The starting design was a 65-residue helical minibinder set against a SnoaL-like domain-containing protein. All structures and binding effects described here were computed, and none was measured.

Target sequence: MTPEQWVRNYAHAWETRNTYEIVSLFTPDASYYSYVFDEPHVGHNAIQLYWETAAGQQREIKVRMAKPIVSSDGEEGTNRAAVEWWTTMVDPEKGPVSVTGVMLVKFTVEGLCWELWEYWELQDGMREPPEGWGGID

Starting binder: SEFREFLREFLRELDEEFLGDGPPLSVLAEVYFGLKEAFPDKREEIAAEFRAYREWRRFRRRFRR

This is the structural model for those sequences.
Amino acid sequence: MTPEQWVRNYAHAWETRNTYEIVSLFTPDASYYSYVFDEPHVGHNAIQLYWETAAGQQREIKVRMAKPIVSSDGEEGTNRAAVEWWTTMVDPEKGPVSVTGVMLVKFTVEGLCWELWEYWELQDGMREPPEGWGGID
Amino acid sequence: SEFREFLREFLRELDEEFLGDGPPLSVLAEVYFGLKEAFPDKREEIAAEFRAYREWRRFRRRFRR
Repeated sequence: MTPEQWVRNYAHAWETRNTYEIVSLFTPDASYYSYVFDEPHVGHNAIQLYWETAAGQQREIKVRMAKPIVSSDGEEGTNRAAVEWWTTMVDPEKGPVSVTGVMLVKFTVEGLCWELWEYWELQDGMREPPEGWGGID
Repeated sequence: SEFREFLREFLRELDEEFLGDGPPLSVLAEVYFGLKEAFPDKREEIAAEFRAYREWRRFRRRFRR
């Protein structure tokens, strides 16, 4: 699985709220840093707990992924990627919410994620990306 | 709901067993999946209450340490 395919699968699983598809993208002992100062979610069960409690309440989810920045400088020539994302969603009680950030992803040779870091900001309201966001030209 | 109130009390008691830091996330995940198996018709309520607990725990840690 290429990093680009991985990112598409991640976005699709998020938009469909399919947490089983999410955990299938990670190694059994992967670390997922959703809040960088907090304890990471380690392994499929903890990652699934996070996603079911995060995405489980989201509705009308639209995920926009920028073109991944990929490097083959990982251990044993494995890939790393940096991916900007911009997601809008609806909280049934609070209305539209926008979240944008970057995820840093480390892959195995098979293309599964073994370590992921998210850096993001959230704002109430439906916010569209600025012109030129995520594109090269 | 009465089930969510039960869960809220259960999670607060579990949190207190770990000296103010709460359970490690691996332990919390084991409890979560055990509850989903025991109460398969309440999975959305379980997920919602665990979300509320994790948000409360994260804010508590940020401002109490």

The binder's helix 2 lay along the target's Asn45, Gln48, Leu49 and Glu52, with binder Leu25 reaching a target loop at Glu39 and His41. Helix 3 brought arginines to that same loop and to the target's Thr53 and Gln57.

## Variant 1: A29L/F33L/K36R/R61L

A29L/F33L/K36R/R61L was predicted to bind much more weakly than the starting design. On the binder's helix 2, Ala29 had rested against target Asn45 and Leu49, Phe33 against Asn45 and Gln48, and Lys36 had paired with Glu52. Binder Arg61, on helix 3, had only grazed target Glu39. The variant had no reliable pose, so no single edit could be blamed.

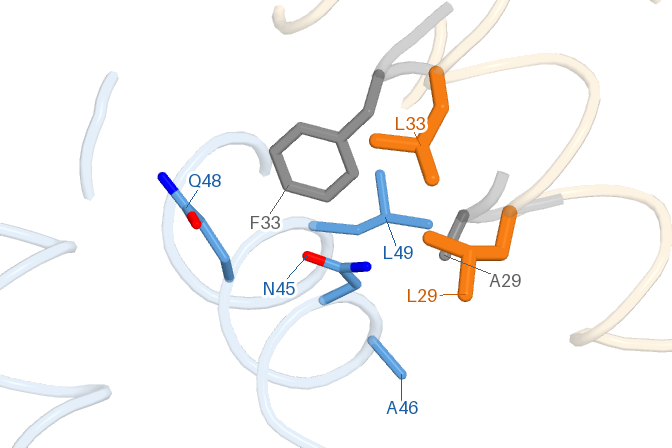
A29L and F33L near target Asn45, Gln48 and Leu49, with old side chains gray, new ones orange and target residues blue. Dashes in these pictures mark polar contacts in a single prediction; the text follows the consensus of the predictions, so the two can differ.

## Variant 2: F50Y

Predicted binding was weaker with F50Y, on helix 3. Tyrosine pressed on target Leu49, which phenylalanine had only brushed, but binder Leu28 lost its contact there. Binder Arg51 also came near the like-charged target Lys94. The added hydroxyl may have disturbed the local fit.

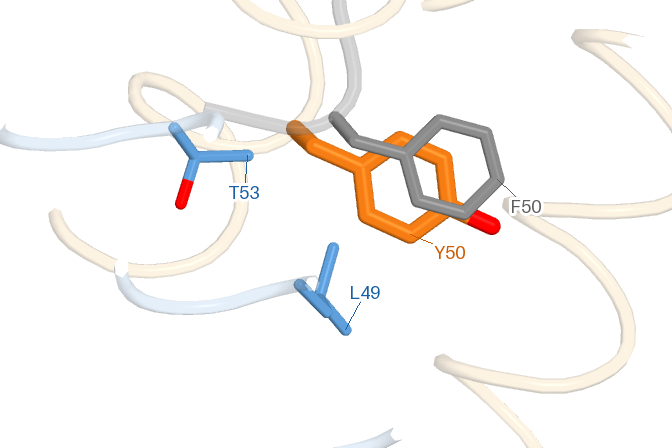
F50Y beside target Leu49 and Thr53.

## Variant 3: R43K

R43K left predicted binding about the same and was not kept. Neither side chain at this helix 3 position held a lasting target contact, and the swap preserved the positive charge.

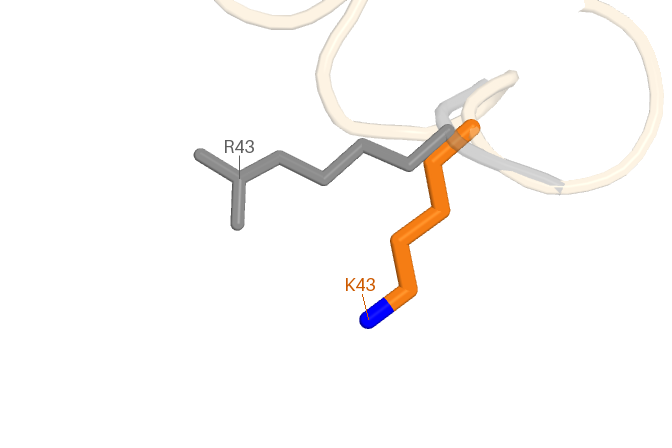
R43K, with no target residue close enough to draw.

## Variant 4: Y32W/A48Y/R54L/R57K

The combination Y32W/A48Y/R54L/R57K was predicted to bind more weakly. On helix 2, Trp32 still covered target Leu49 but lacked tyrosine's hydrogen bond to Glu52, and binder Lys36 lost its salt bridge there too. On helix 3, Tyr48 gained a hydrogen bond to target Glu93, Leu54 traded one to target His41 for packing on Thr53, and Lys57 lost arginine's pairing with target Glu39. The polar losses may have outweighed the gains.

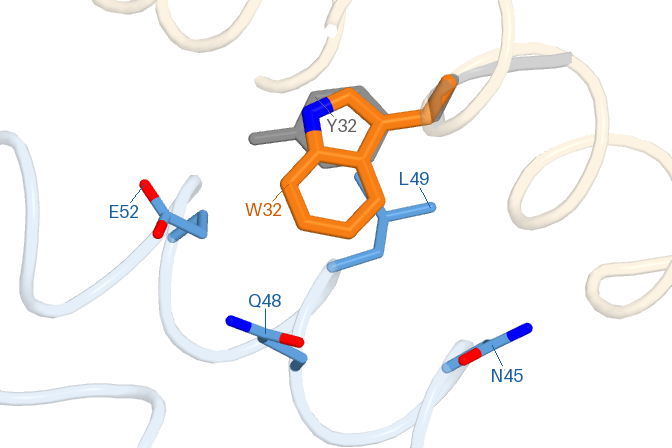
Y32W among target Gln48, Leu49 and Glu52.

## Variant 5: L25Y

With L25Y, the design was predicted to bind more tightly, and it became the incumbent. This helix 2 residue kept its backbone hydrogen bond to target Glu39 and its packing on Glu39 and His41, while adding Pro40. Aromatic rings sit well against proline, which probably helped. Binder Arg54 also moved its hydrogen bond from target His41 to Thr53.

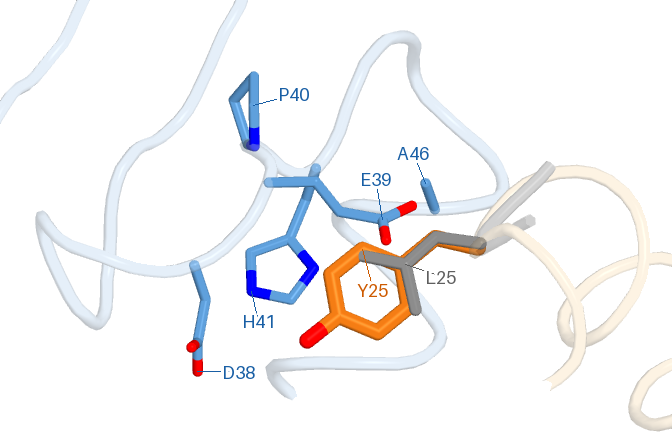
L25Y against target Glu39, Pro40 and His41.

## Variant 6: Y25E/Y32N/A48T/R57H

Much weaker binding was predicted for Y25E/Y32N/A48T/R57H, which found no dependable pose. It removed both interface tyrosines from helix 2 and, on helix 3, the arginine paired with target Glu39, while changing the peripheral Ala48. Placing binder Glu25 near the target's acidic loop may have added repulsion, though these effects could not be separated.

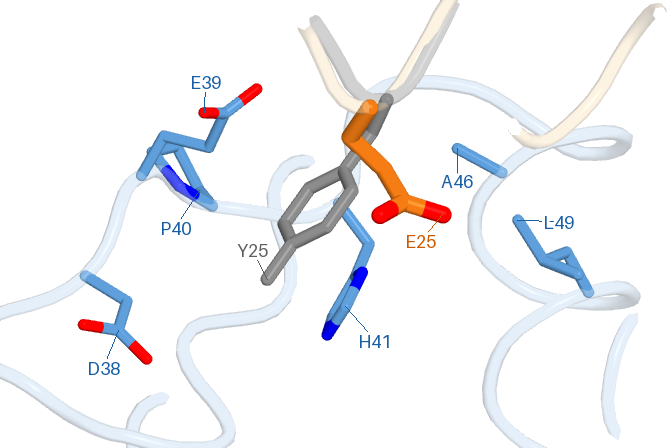
Y25E, laid onto the earlier design's pose, near target Asp38, Glu39, Pro40 and His41.

## Variant 7: R62Y

R62Y made no appreciable difference to predicted binding, and the incumbent stayed. Near the end of helix 3, neither arginine nor tyrosine engaged the target consistently.

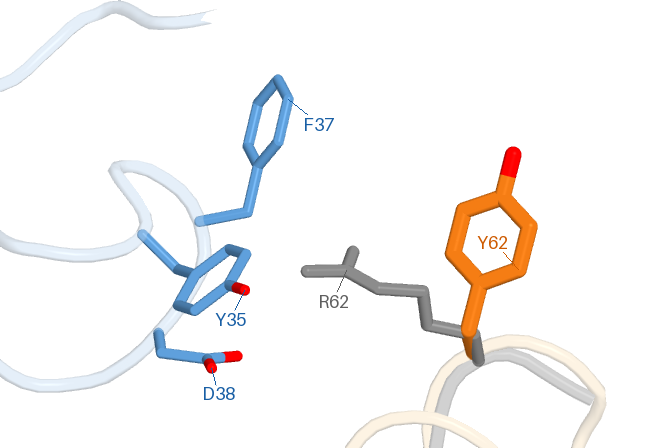
R62Y near target Tyr35, Phe37 and Asp38.

## Variant 8: A29G

A29G alone was predicted to bind far more weakly. Alanine's methyl group had nestled against target Asn45 and Leu49, which glycine scarcely reached, and binder Tyr25 slipped off target Pro40. Glycine probably left a gap, and its flexibility may also have loosened helix 2.

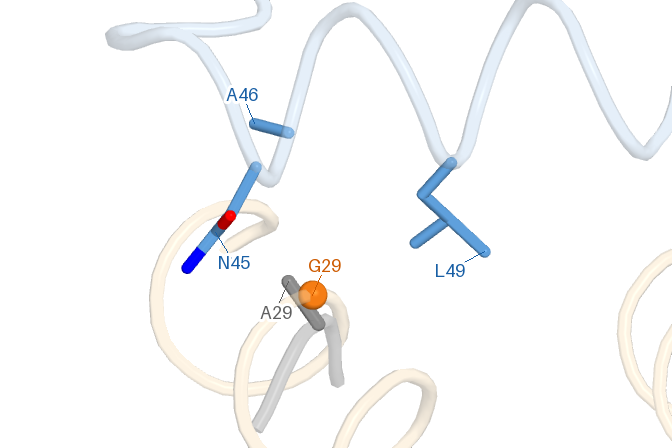
A29G facing target Asn45, Ala46 and Leu49.

## Variant 9: R51H

The R51H variant was predicted to bind more weakly than the incumbent. On helix 3, arginine had leaned on target Thr53 and formed a salt bridge with Asp91. Histidine stayed on Thr53 and hydrogen-bonded to its backbone, but the bridge vanished, as did the one from binder Arg61 to target Glu39. A shorter, mostly neutral side chain seemed a poor partner for the acid.

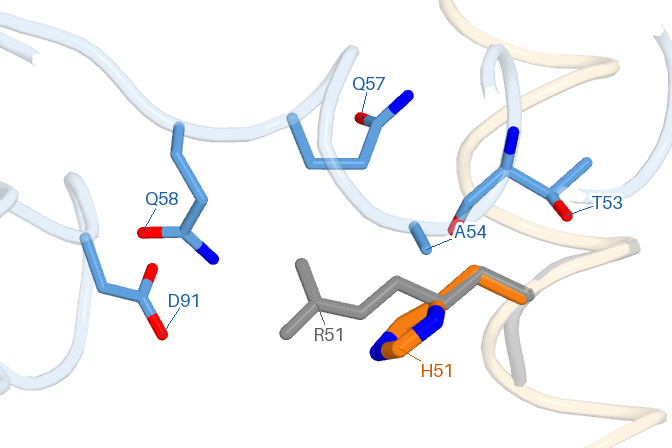
R51H near target Thr53, Gln57 and Asp91.

## Variant 10: A47V

For A47V, predicted binding was essentially unchanged, so it was set aside. Valine on helix 3 made firm contact with target Thr53 and Gln57, which alanine had only skimmed. Why that brought no benefit was unclear from the contacts.

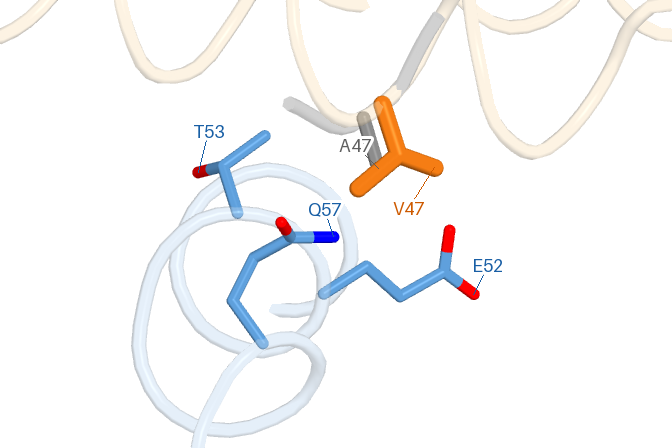
A47V beside target Glu52, Thr53 and Gln57.

## Variant 11: R58I

R58I was predicted to bind about as tightly as the incumbent and did not replace it. Isoleucine on helix 3 kept arginine's packing on target Tyr35 and added Asp38, while binder Tyr25 shifted from target Pro40 to Asp38. The charge at position 58 appeared dispensable.

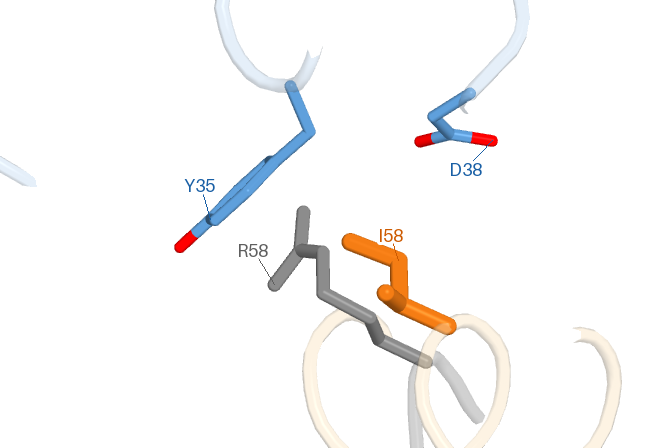
R58I next to target Tyr35 and Asp38.

## Variant 12: R54L

R54L tightened predicted binding and gave a new incumbent. On helix 3, arginine's hydrogen bond to target Thr53 gave way to leucine packing on the same residue. Covering threonine's methyl group with a nonpolar side chain may have cost less than confining a flexible, charged one. Binder Leu28 and Ala29 lost contact with target Leu49, so the contacts only partly explained the gain. The same edit had been in variant 4, whose other edits may have masked its value.

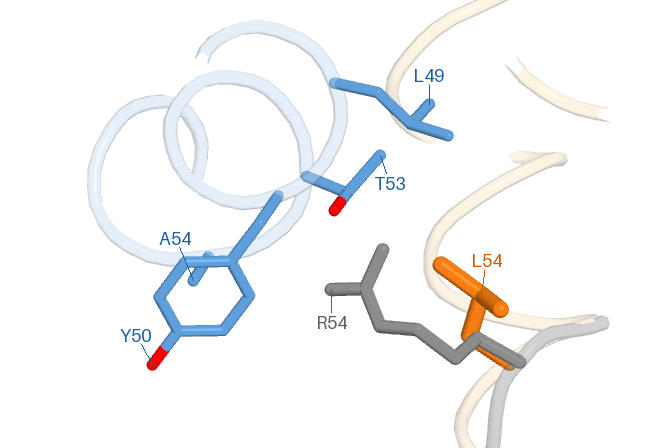
R54L among target Leu49, Tyr50, Thr53 and Ala54.

## Variant 13: E30D/R43K/A47V/E55K

Together, E30D/R43K/A47V/E55K were predicted to bind more tightly, and all four entered the incumbent. Asp30 on helix 2 and Lys43 on helix 3 stayed clear of the target, while Val47 again met target Thr53 and Gln57. On helix 3, Lys55 formed a salt bridge with target Glu93 where glutamate had made no stable contact. Binder Arg51 gained target Pro92 and the Thr53 backbone, and binder Phe50 settled on target Leu49, although binder Tyr25 lost its backbone hydrogen bond.

R43K and A47V had each been neutral on an earlier incumbent. That made the charge reversal a plausible contributor, but E55K was never tested alone.

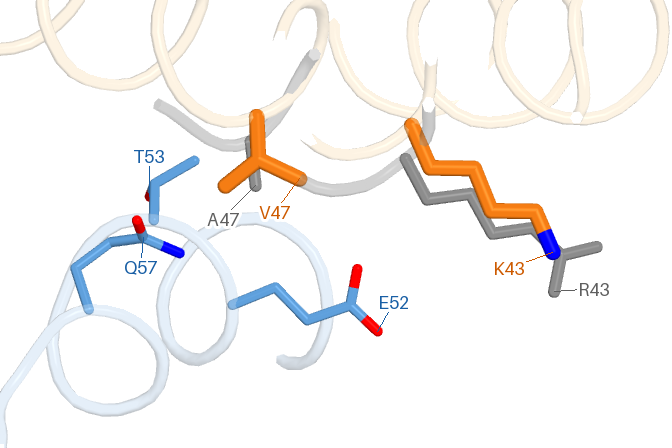
A47V and R43K, with target Glu52, Thr53 and Gln57.

## Variant 14: R51L

Predicted binding weakened with R51L. Binder Arg51 by then bridged both target Asp91 and Glu93, touched Pro92 and hydrogen-bonded to the Thr53 backbone. Leucine preserved only the packing on target Thr53 and Gln57, and binder Val47 and Phe50 lost contacts too. Nonpolar bulk apparently could not stand in for the charged tip.

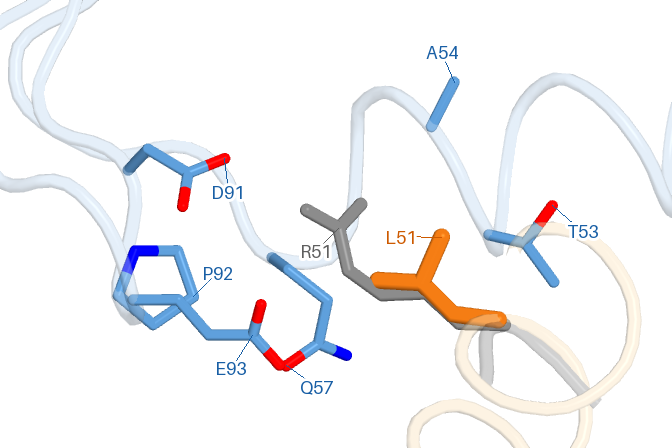
R51L with target Thr53, Gln57, Asp91, Pro92 and Glu93.

## Variant 15: A38E

No real change in binding was predicted for A38E, and it was dropped. This helix 2 position had no persistent target contact with either side chain, although binder Tyr25 regained its backbone hydrogen bond to target Glu39.

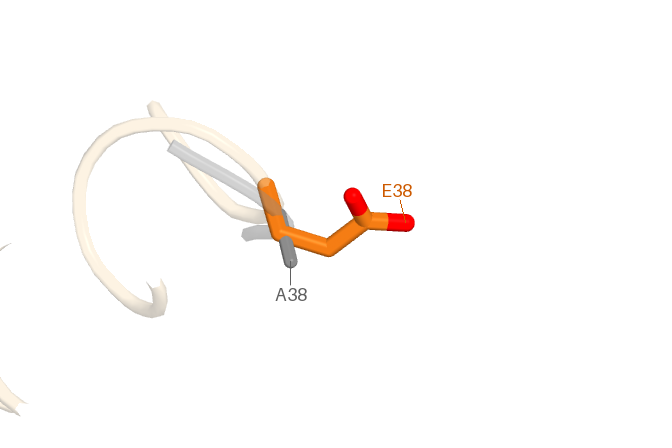
A38E, with no target residue near enough to show.

## Variant 16: Y25F/L28I/R51M/R58S

Y25F/L28I/R51M/R58S was predicted to bind much more weakly. On helix 2, Phe25 still covered the target's Pro40 loop and Ile28 still met target Leu49. The clearer losses were on helix 3: Met51 gave up the salt bridges to target Asp91 and Glu93, and Ser58 lost both packing and a hydrogen bond with target Tyr35. Those were the likelier causes, though neither edit was isolated.

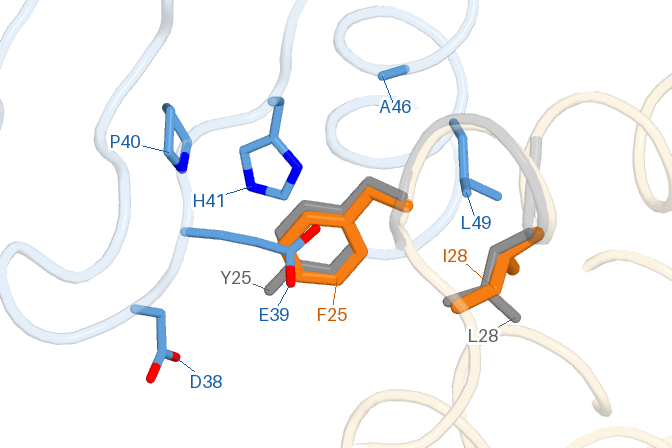
Y25F and L28I near target Glu39, Pro40, His41 and Leu49.

## Variant 17: R51Q

R51Q gave a design predicted to bind more weakly. Glutamine kept the packing and backbone hydrogen bond at target Thr53 but lost Gln57, Asp91, Pro92 and Glu93. Binder Lys55 also let go of target Glu93. As with histidine, leucine and methionine, the lack of a long, positive side chain probably mattered.

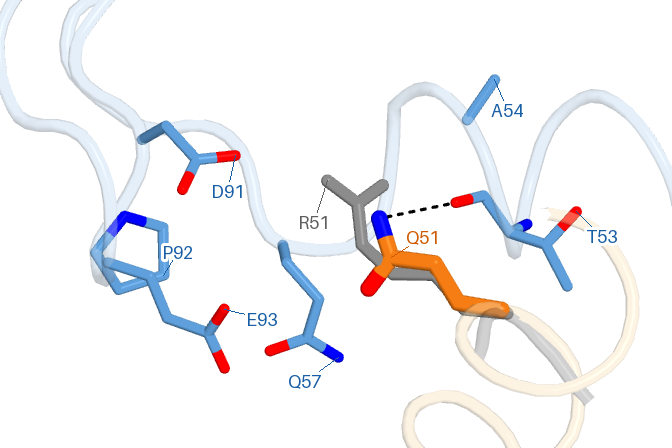
R51Q with target Thr53, Gln57, Asp91 and Glu93.

## Variant 18: P23R/K36E/F50L/R62Y

Binding was predicted to be far weaker for P23R/K36E/F50L/R62Y. Binder positions 23, in a loop, and 62, on helix 3, remained marginal. On helix 2, Glu36 lost lysine's salt bridge to target Glu52, and binder Tyr32 lost its hydrogen bond there, although binder Lys43 picked up the acid. Leu50 on helix 3 hardly reached target Leu49. The reversed charge and thinner packing may both have contributed.

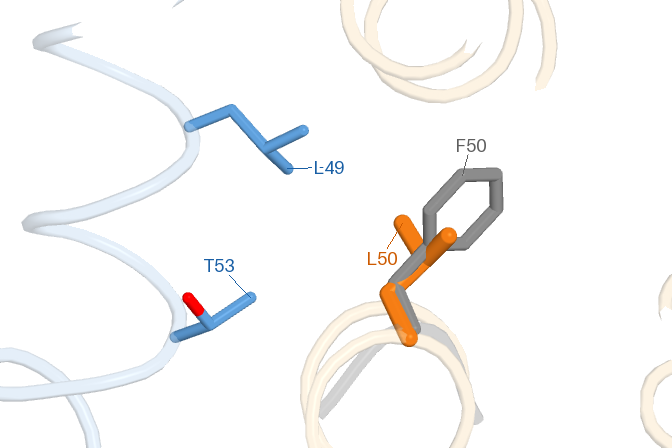
F50L beside target Leu49 and Thr53.

## The resulting design

The best design overall was variant 13, carrying L25Y/E30D/R43K/A47V/R54L/E55K. It had a confidently modelled interface and was predicted to bind much more tightly than the start.

Final binder: SEFREFLREFLRELDEEFLGDGPPYSVLADVYFGLKEAFPDKKEEIVAEFRAYLKWRRFRRRFRR

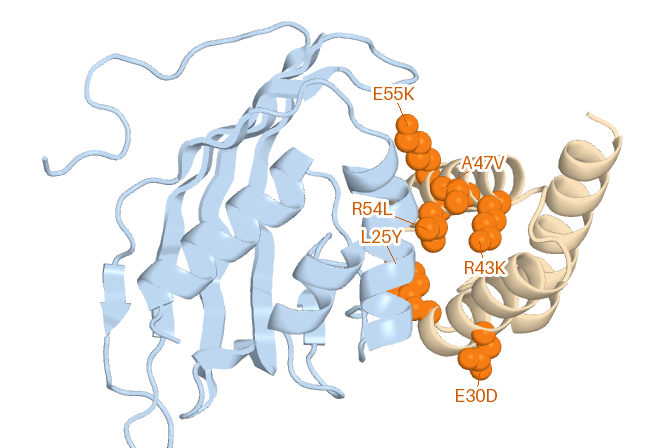
The final complex, with the target pale blue, the binder pale orange and side chains that differ from the start as orange spheres.

The predictions favored close packing along the target's helix, flanked by positive charges. On binder helix 2, that meant an aromatic Tyr25 over target Pro40 and a small Ala29 against Asn45 and Leu49. On helix 3, it meant Phe50 on target Leu49, a nonpolar Leu54 on Thr53, and the long, charged Arg51 reaching Asp91 and Glu93.

Other supports were inferred only from contacts and combined edits: binder Tyr32 and Lys36 at target Glu52, binder Leu28 and Phe33 along the target helix, binder Lys55 at target Glu93, and binder Arg57 at target Glu39. Binder positions 38, 43, 47, 58 and 62 tolerated the single edits tried. The predictions argued against glycine at 29, tyrosine at 50, any tested replacement of Arg51 and, less certainly, acidic side chains facing the target's own acids.